The surface covered by this nanobody ran from a hydrophobic loop near the target's N-terminus, across a loop carrying isoleucine, aspartate and histidine, to a glycine-rich turn and the helices beside it. The target was a glycosyl transferase family 28 C-terminal domain-containing protein from Cyanophyceae. All structures and binding outcomes here were computed, and none came from an assay.

Target: MITVTLGTIPFAFNRAIDWLERLLSAGVISESVFVQHGTTDVSILAKYSFVTTTPIVETSFLMKTIGESRLIVSHAGQGLTRGLAAQGACFILVPRLSRYNEHIDDHQLWFARGVEKLGITHCTSLDNFEQAVKCPPPSFKGQIFDEPRLAEHLMQIYPR

Starting nanobody: QVQLVESGGGLVQAGGSLRLSCAASGRTSNLRYMGWFRQAPGKEREFVAAIEWSDGSTYYADSVKGRFTISRDNAKNTVYLQMNSLKPEDTAVYYCAALVYDTDDLFADEIFYWGQGTQVTVSS

Backbone model:
Amino acid sequence: MITVTLGTIPFAFNRAIDWLERLLSAGVISESVFVQHGTTDVSILAKYSFVTTTPIVETSFLMKTIGESRLIVSHAGQGLTRGLAAQGACFILVPRLSRYNEHIDDHQLWFARGVEKLGITHCTSLDNFEQAVKCPPPSFKGQIFDEPRLAEHLMQIYPR
Amino acid sequence: QVQLVESGGGLVQAGGSLRLSCAASGRTSNLRYMGWFRQAPGKEREFVAAIEWSDGSTYYADSVKGRFTISRDNAKNTVYLQMNSLKPEDTAVYYCAALVYDTDDLFADEIFYWGQGTQVTVSS
């Protein structure tokens, strides 16, 4: 099973859903998919019977679903990434970008670049996303510091 | 756990000005951003402006750049939106928003708190 998590912020992440749909239509993904999508429109996924979508889930349900997944595709949220790394999940990040109105600023991109040195993969193009889904990175287990401002700290160390 | 109270909405002629304010109370120690969204009838809620609480950096939607100014009073946990050169297209319910990181849960992420909304009506 593949799990896709987009967070719950009030910005749509249409680009991530469009990328997922293209891999589904191309047959690159042919297994069960669970999508936690917040405020993002997922109606384009309704034609795939093996895709389940839910706007919001409780933490305990998310932890169980992650344990059942061979790959997690996650927005580059600091909290979600910390939890994935703590569980030793196999995951890839897709950072939200301000130029597409996916967030207020580019702090998810800065965060993703900062944790790349730890071996955590992120994707900013459809081609990189497809390759990472076909050939996922190894599982990553580690402690990412749980400070509320981790993205800002990484920005100070690794400027844009 | 954060409460937001907006004020300052109303009816104004095109080209006029309004100043919105929003006071935050409750658990504000993890406050990352405060700002404003708006929702016109039949449309989705859209981002207007935000200020980063730690360093005062400001962010604006393209549709309001140069006309709207966001500012803050840290002592009062209050954000302000000065809206100048108002257009009929600015007519909407304006919602104060606060972004907080919740570190209490393992998978905790960005949490948005919302005010009740204040109506801004710009007549031509």

Residues are numbered sequentially along each chain, not by an antibody scheme. Every swap was made in the nanobody, on the best design so far, called the reference.

## Design 1: E110Y and F112M

In CDR3, Glu110 hydrogen-bonded to target His103 and His107 and touched Ile9, while Phe112 lay against target Ile9 and Pro10. Swapping both was predicted to diminish binding sharply. No reliable complex emerged, and the loss could not be assigned to either swap.

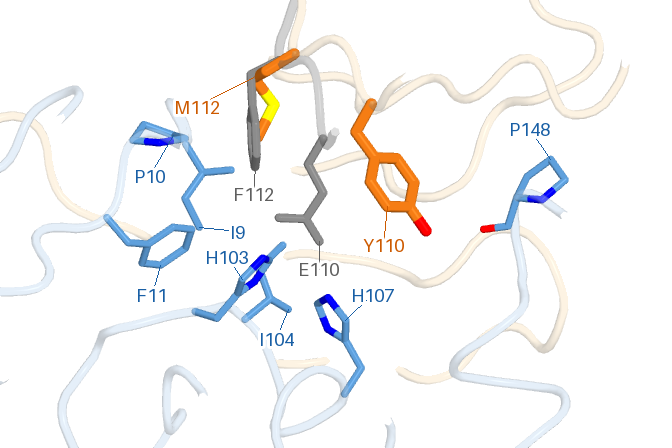
E110Y and F112M overlaid on the earlier pose, with old side chains gray, new ones orange and target residues, including Ile9, Pro10, His103 and His107, blue. Here and below, any dashes link polar atoms that lie close in one sampled model; the description keeps to bonds found in a majority of the models.

## Design 2: E110G

This design removed only the Glu110 side chain that bridged the two target histidines. Predicted binding was greatly diminished, and the nanobody could not be placed with confidence. Glycine cannot make those hydrogen bonds and may also have loosened CDR3.

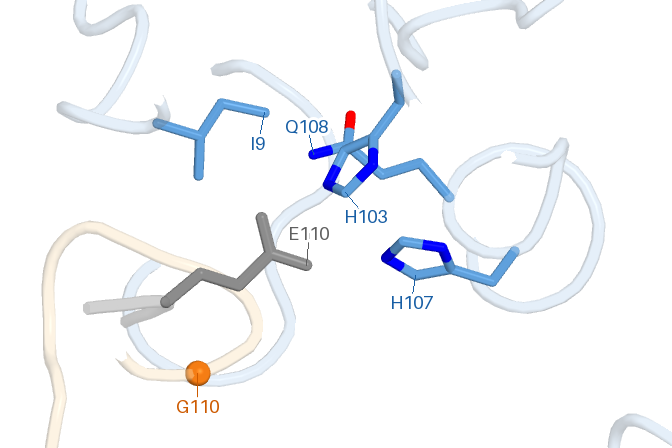
E110G beside target Ile9, His103, His107 and Gln108.

## Design 3: Y101L and L106P

In CDR3, Tyr101 only grazed target His107, and Leu106 rested on target Gly83. Together the swaps were predicted to boost binding, and this design became the reference.

Leu101 packed against His107, while Pro106 just brushed target Gly79, Leu80 and Gly83. Nearby, binder Asp102 gained a salt bridge to target Arg82, and binder Asp109 gained packing and a hydrogen bond to the backbone at target Leu80, although Glu110 lost its packing against His103. A better-fitting leucine or a stiffening proline may have settled the loop, but neither was tried alone.

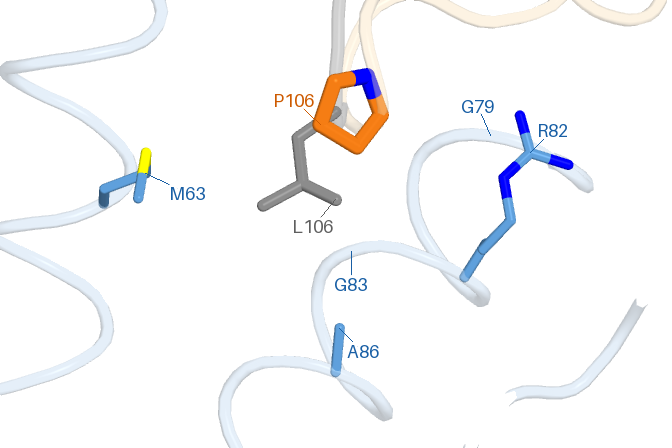
L106P near target Gly79, Arg82 and Gly83.

## Design 4: D102S

Serine replaced Asp102, the CDR3 partner of target Arg82. The swap was predicted to diminish binding severely. Ser102 made no lasting contact, binder Leu101 came off target His107, and Glu110 lost target Gly77 and Gln108, despite gains elsewhere. The salt bridge probably helped position the surrounding loop.

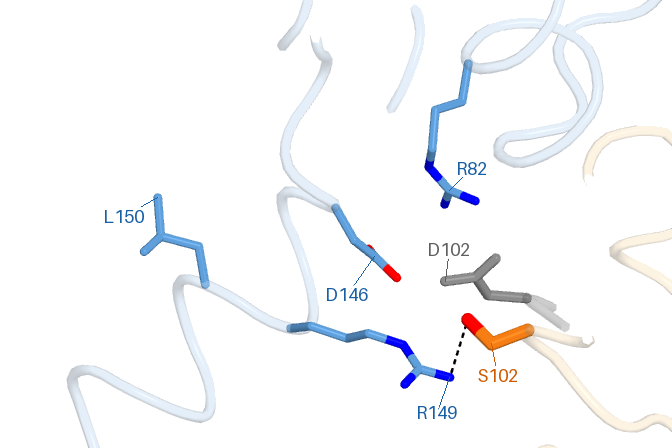
D102S with target Arg82, Asp146, Arg149 and Leu150.

## Design 5: A50Y

Ala50 in CDR2 sat against target Ile104. With tyrosine there, predicted binding was much diminished, and no dependable pose was found. Binder Tyr33, Phe47 and Tyr59 already surrounded Ile104, so there was probably no room for another ring.

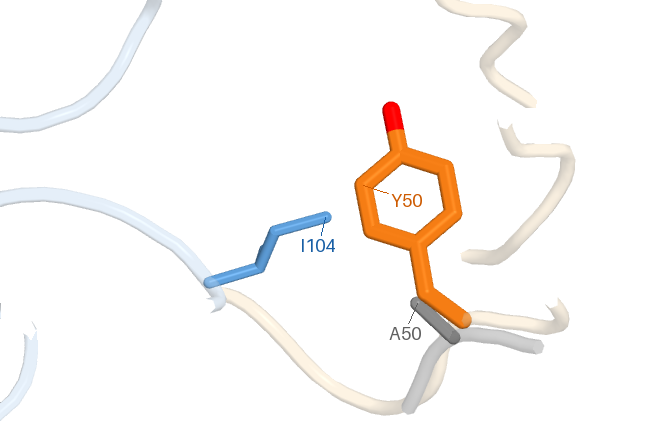
A50Y next to target Ile104.

## Design 6: R32Y and F112L

Arg32 in CDR1 lightly touched target Asp105, His107 and Trp110, and Phe112 covered target Ile9 and Pro10. This pair was predicted to diminish binding heavily. Without a trustworthy pose, the contacts could not show which swap was responsible.

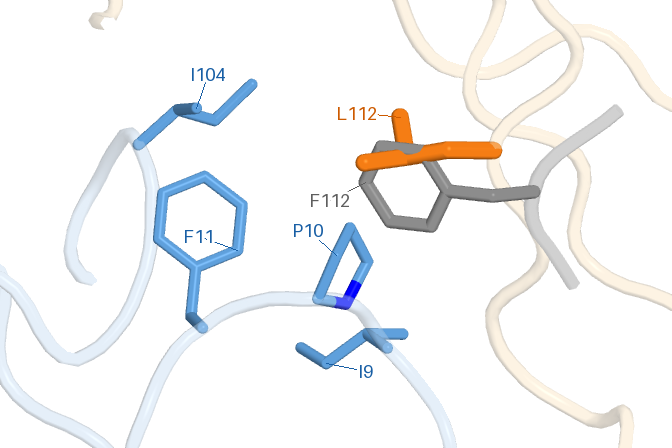
F112L among target Ile9, Pro10, Phe11 and Ile104.

## Design 7: Y33P

Tyr33 in CDR1 packed against target Ile104 and Asp105 and hydrogen-bonded to the latter. Proline was predicted to diminish binding drastically, leaving the binding mode unresolved. It removed the ring and restricted the backbone, and either could have mattered.

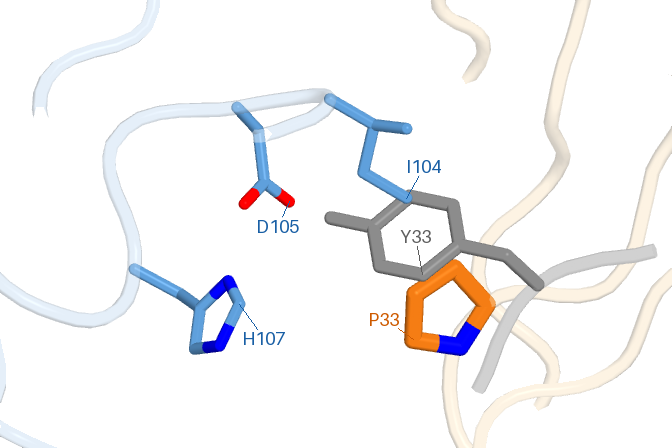
Y33P by target Ile104, Asp105 and His107.

## Design 8: Y33Q

The same tyrosine, with its packing and its hydrogen bond to target Asp105, was swapped for glutamine. Modelled binding was strongly diminished, with no convincing complex. Glutamine can donate hydrogen bonds, so polarity alone seemed a poor substitute for the ring's broad surface.

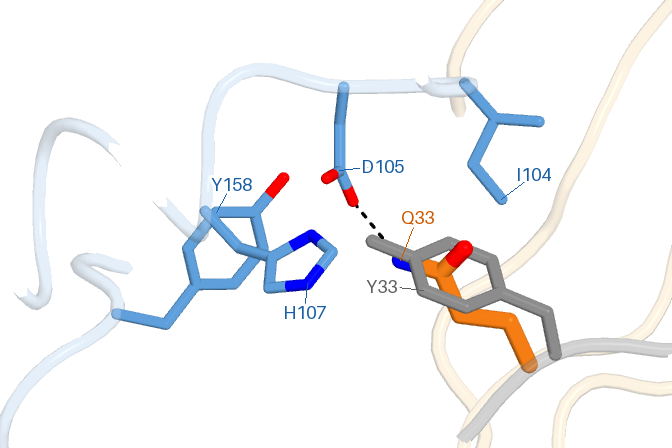
Y33Q with target Ile104, Asp105, His107 and Tyr158.

## Design 9: Y33F

Here Tyr33 lost only its hydroxyl, the group able to hydrogen-bond to target Asp105. The change was predicted to boost binding, and it joined Y101L and L106P in the reference.

Phe33 kept the packing against target Ile104 and Asp105, and neighbouring Arg32 now lay against target His107. The ring appeared to be what this position needed. A hydroxyl must shed water to enter an interface, and its hydrogen bond may not have repaid that cost.

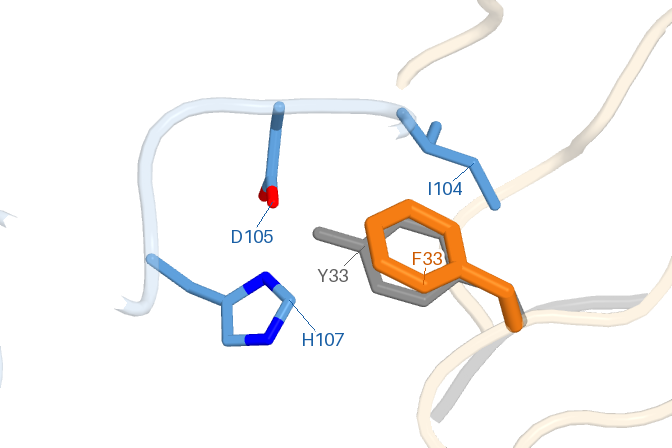
Y33F by target Ile104, Asp105 and His107.

## Design 10: R32T

In the new reference, Arg32 formed a salt bridge with target Asp105 and leaned on His107. Threonine was predicted to diminish binding by a wide margin. No pose was reliable, but a short, branched side chain plausibly could not span those two residues.

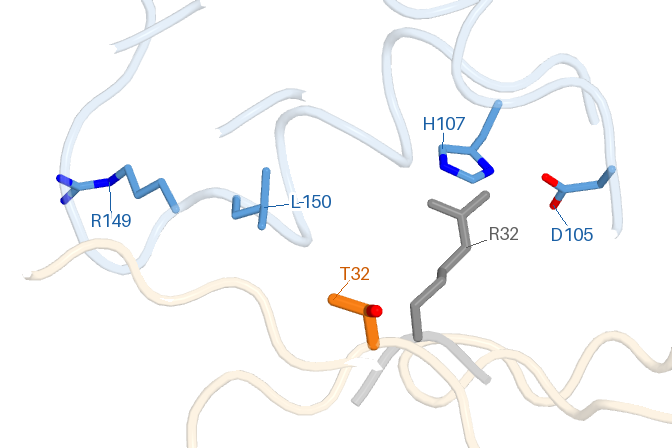
R32T near target Asp105, His107, Arg149 and Leu150.

## Design 11: F112W

Phe112, resting on target Ile9 and Pro10, was enlarged to tryptophan. This diminished predicted binding. Trp112 contacted target Pro10 and Phe11 instead. Other CDR3 residues gained some packing, but the hydrogen bonds from binder Thr103 to target Arg82 and from binder Glu110 to target Gln108 disappeared. The larger ring may have nudged the loop out of place.

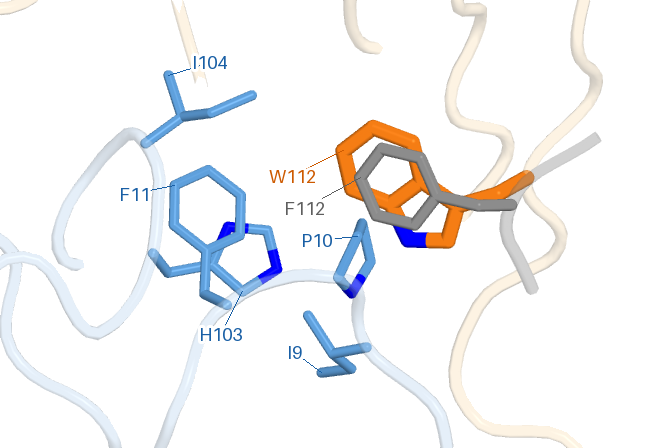
F112W among target Ile9, Pro10, Phe11 and His103.

## Design 12: D109L

Asp109 in CDR3 nestled into the target's glycine-rich turn, hydrogen-bonding to His75 and the backbone of Gly79 and Leu80. Leucine was predicted to diminish binding sharply.

Leu109 touched target Gln78, Gly79 and Leu154, the pose shifted, and CDR3 also lost hydrogen bonds to target Arg82 and Gln108. Backbone NH groups at the start of a helix suit a carboxylate, which probably explained why a nonpolar side chain of similar shape could not substitute.

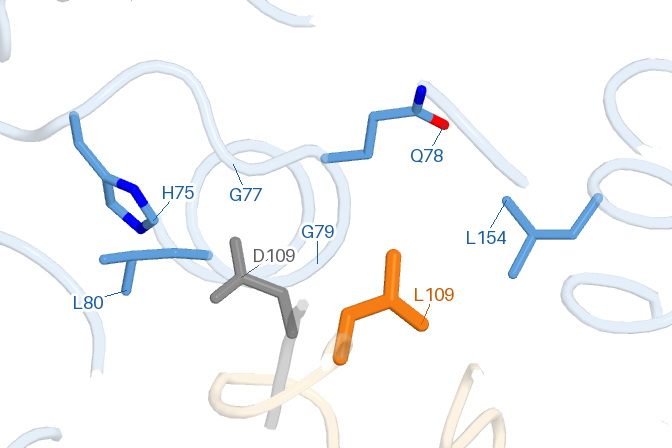
D109L with target His75, Gln78, Gly79, Leu80 and Leu154.

## Design 13: T103Q

Thr103 in CDR3 was linked to target Arg82 by a backbone hydrogen bond. Swapping in glutamine was predicted to diminish binding. Gln103 scarcely reached Arg82, and binder Asp109 lost its bond to the target Leu80 backbone, though Pro106 gained one to target Gly83. Threonine's branching may have favored a more suitable loop shape.

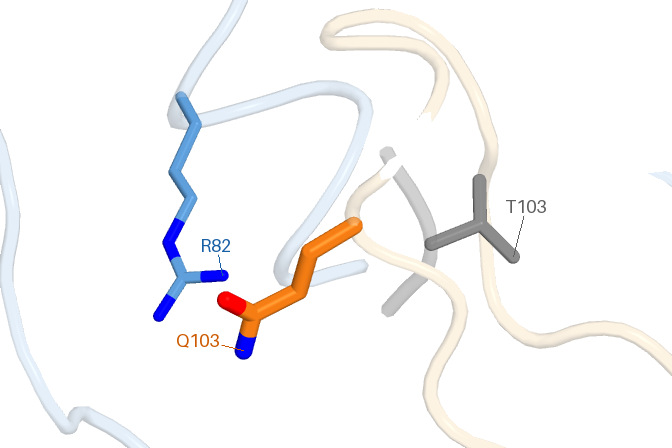
T103Q beside target Arg82.

## Design 14: D102S

Asp102, still paired with target Arg82, was again swapped for serine, now with Phe33 present. Predicted binding was diminished, though less steeply than in design 4. Ser102 again found no steady partner, and CDR3 lost further contacts with target Arg82, Leu80 and Gln108. A new hydrogen bond from binder Arg32 to target His107 apparently did not make up for them.

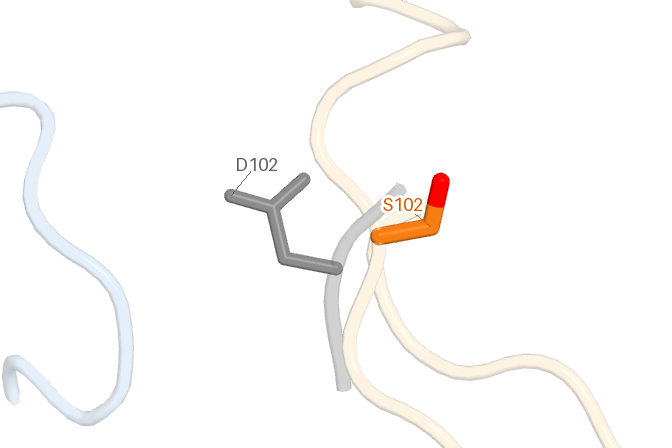
D102S with the old binder laid onto the new pose and no target residue close enough to draw.

## Design 15: F33N and Y59F

Phe33 in CDR1 and Tyr59 in CDR2 each touched both Ile104 and Asp105 of the target. The double swap was predicted to diminish binding greatly. The nanobody shifted, with Asn33 keeping only Ile104 and Phe59 only Asp105. Losing the ring at position 33 would fit designs 7 and 8, but a contribution from Y59F could not be excluded.

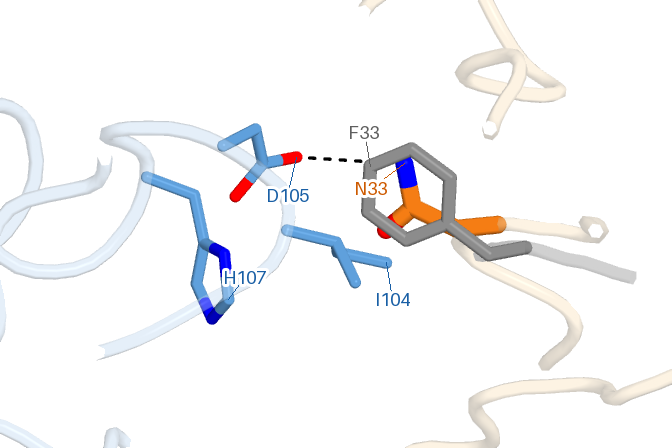
F33N near target Ile104, Asp105 and His107.

## Design 16: R32Q and E52H

Arg32 paired with target Asp105 and touched His107, while Glu52 in CDR2 held a like charge near that same aspartate. Changing both diminished predicted binding. Neither new residue held a steady contact, and CDR3 lost hydrogen bonds to target Arg82 and Leu80. Any relief of charge repulsion seemed to be outweighed, though the two swaps were not separated.

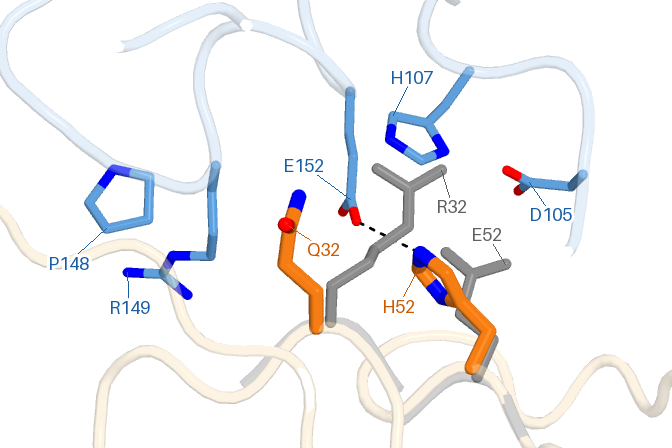
R32Q and E52H with target Asp105, His107, Pro148 and Arg149.

## Design 17: E110S

In this reference, Glu110 hydrogen-bonded to target His103, His107 and Gln108 and lay against Gly77. Serine was predicted to diminish binding severely, and gave no credible pose. As with glycine, the likely problem was losing a carboxylate that reached several donors at once.

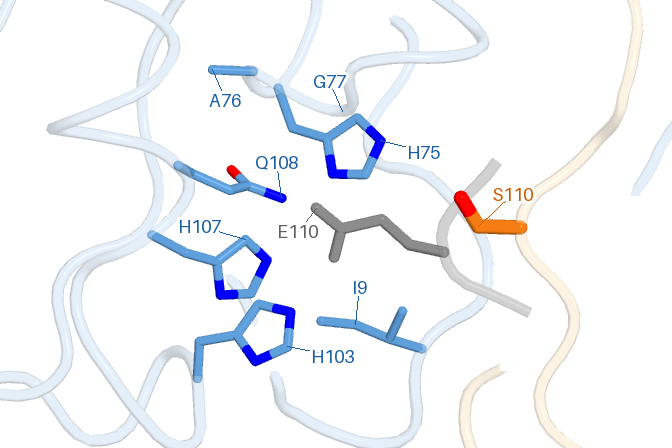
E110S overlaid on the earlier pose, near target Gly77, His103, His107 and Gln108.

## Design 18: R32Y

Tyrosine replaced Arg32, which had a salt bridge to target Asp105 and packing against His107. The swap was predicted to boost binding and was carried into the reference.

Tyr32 hydrogen-bonded to Asp105 and packed against both residues. Binder Glu110 also gained packing on target His107, while Asp109 lost its bond to the target Leu80 backbone. A large side chain with a flat face and a donor tip seemed to matter more than charge. This cast suspicion on F112L in design 6, although that design also lacked Y33F.

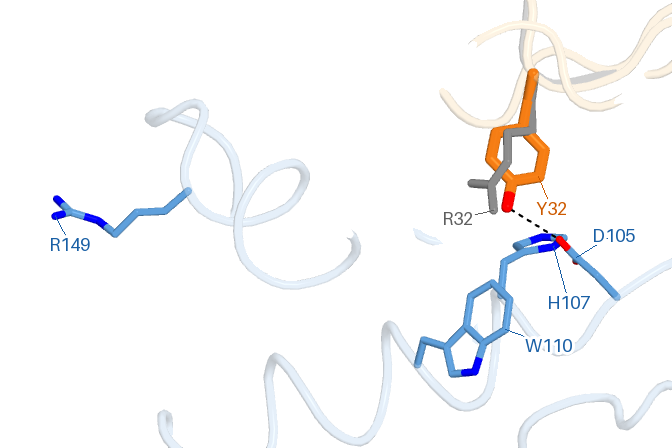
R32Y with target Asp105, His107, Trp110 and Arg149.

## What the predictions favored

Design 18 was the best overall. It carried R32Y, Y33F, Y101L and L106P, gave a confidently modelled interface, and was predicted to bind far better than the starting nanobody.

Final nanobody: QVQLVESGGGLVQAGGSLRLSCAASGRTSNLYFMGWFRQAPGKEREFVAAIEWSDGSTYYADSVKGRFTISRDNAKNTVYLQMNSLKPEDTAVYYCAALVLDTDDPFADEIFYWGQGTQVTVSS

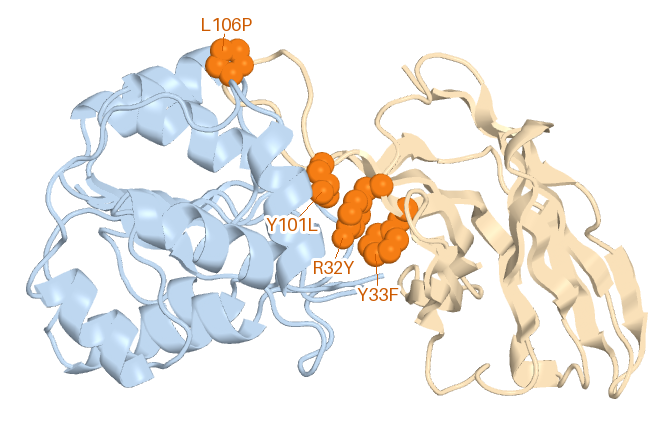
The whole final complex, with the target pale blue, the binder pale orange and side chains that differ from the start as orange spheres.

Around target Ile104, Asp105 and His107, the predictions favored aromatic binder residues, with tyrosine at 32 and phenylalanine at 33, beside a small alanine at 50. Over target Ile9, Pro10 and Phe11, they preferred phenylalanine to tryptophan at 112. Framework Phe37, Phe47 and Trp114 also covered that patch, and binder Phe107 lay on the helices, but these were never varied.

In CDR3 they favored three acidic anchors: Asp102 for target Arg82, Asp109 for target His75 and the adjacent turn, and Glu110 for target His103, His107 and Gln108. Thr103 and the Leu101 and Pro106 pair appeared to support that arrangement. The swaps to avoid were those that removed one of these carboxylates, took the ring from 33, put a smaller polar side chain at 32, or added bulk at 50 or 112.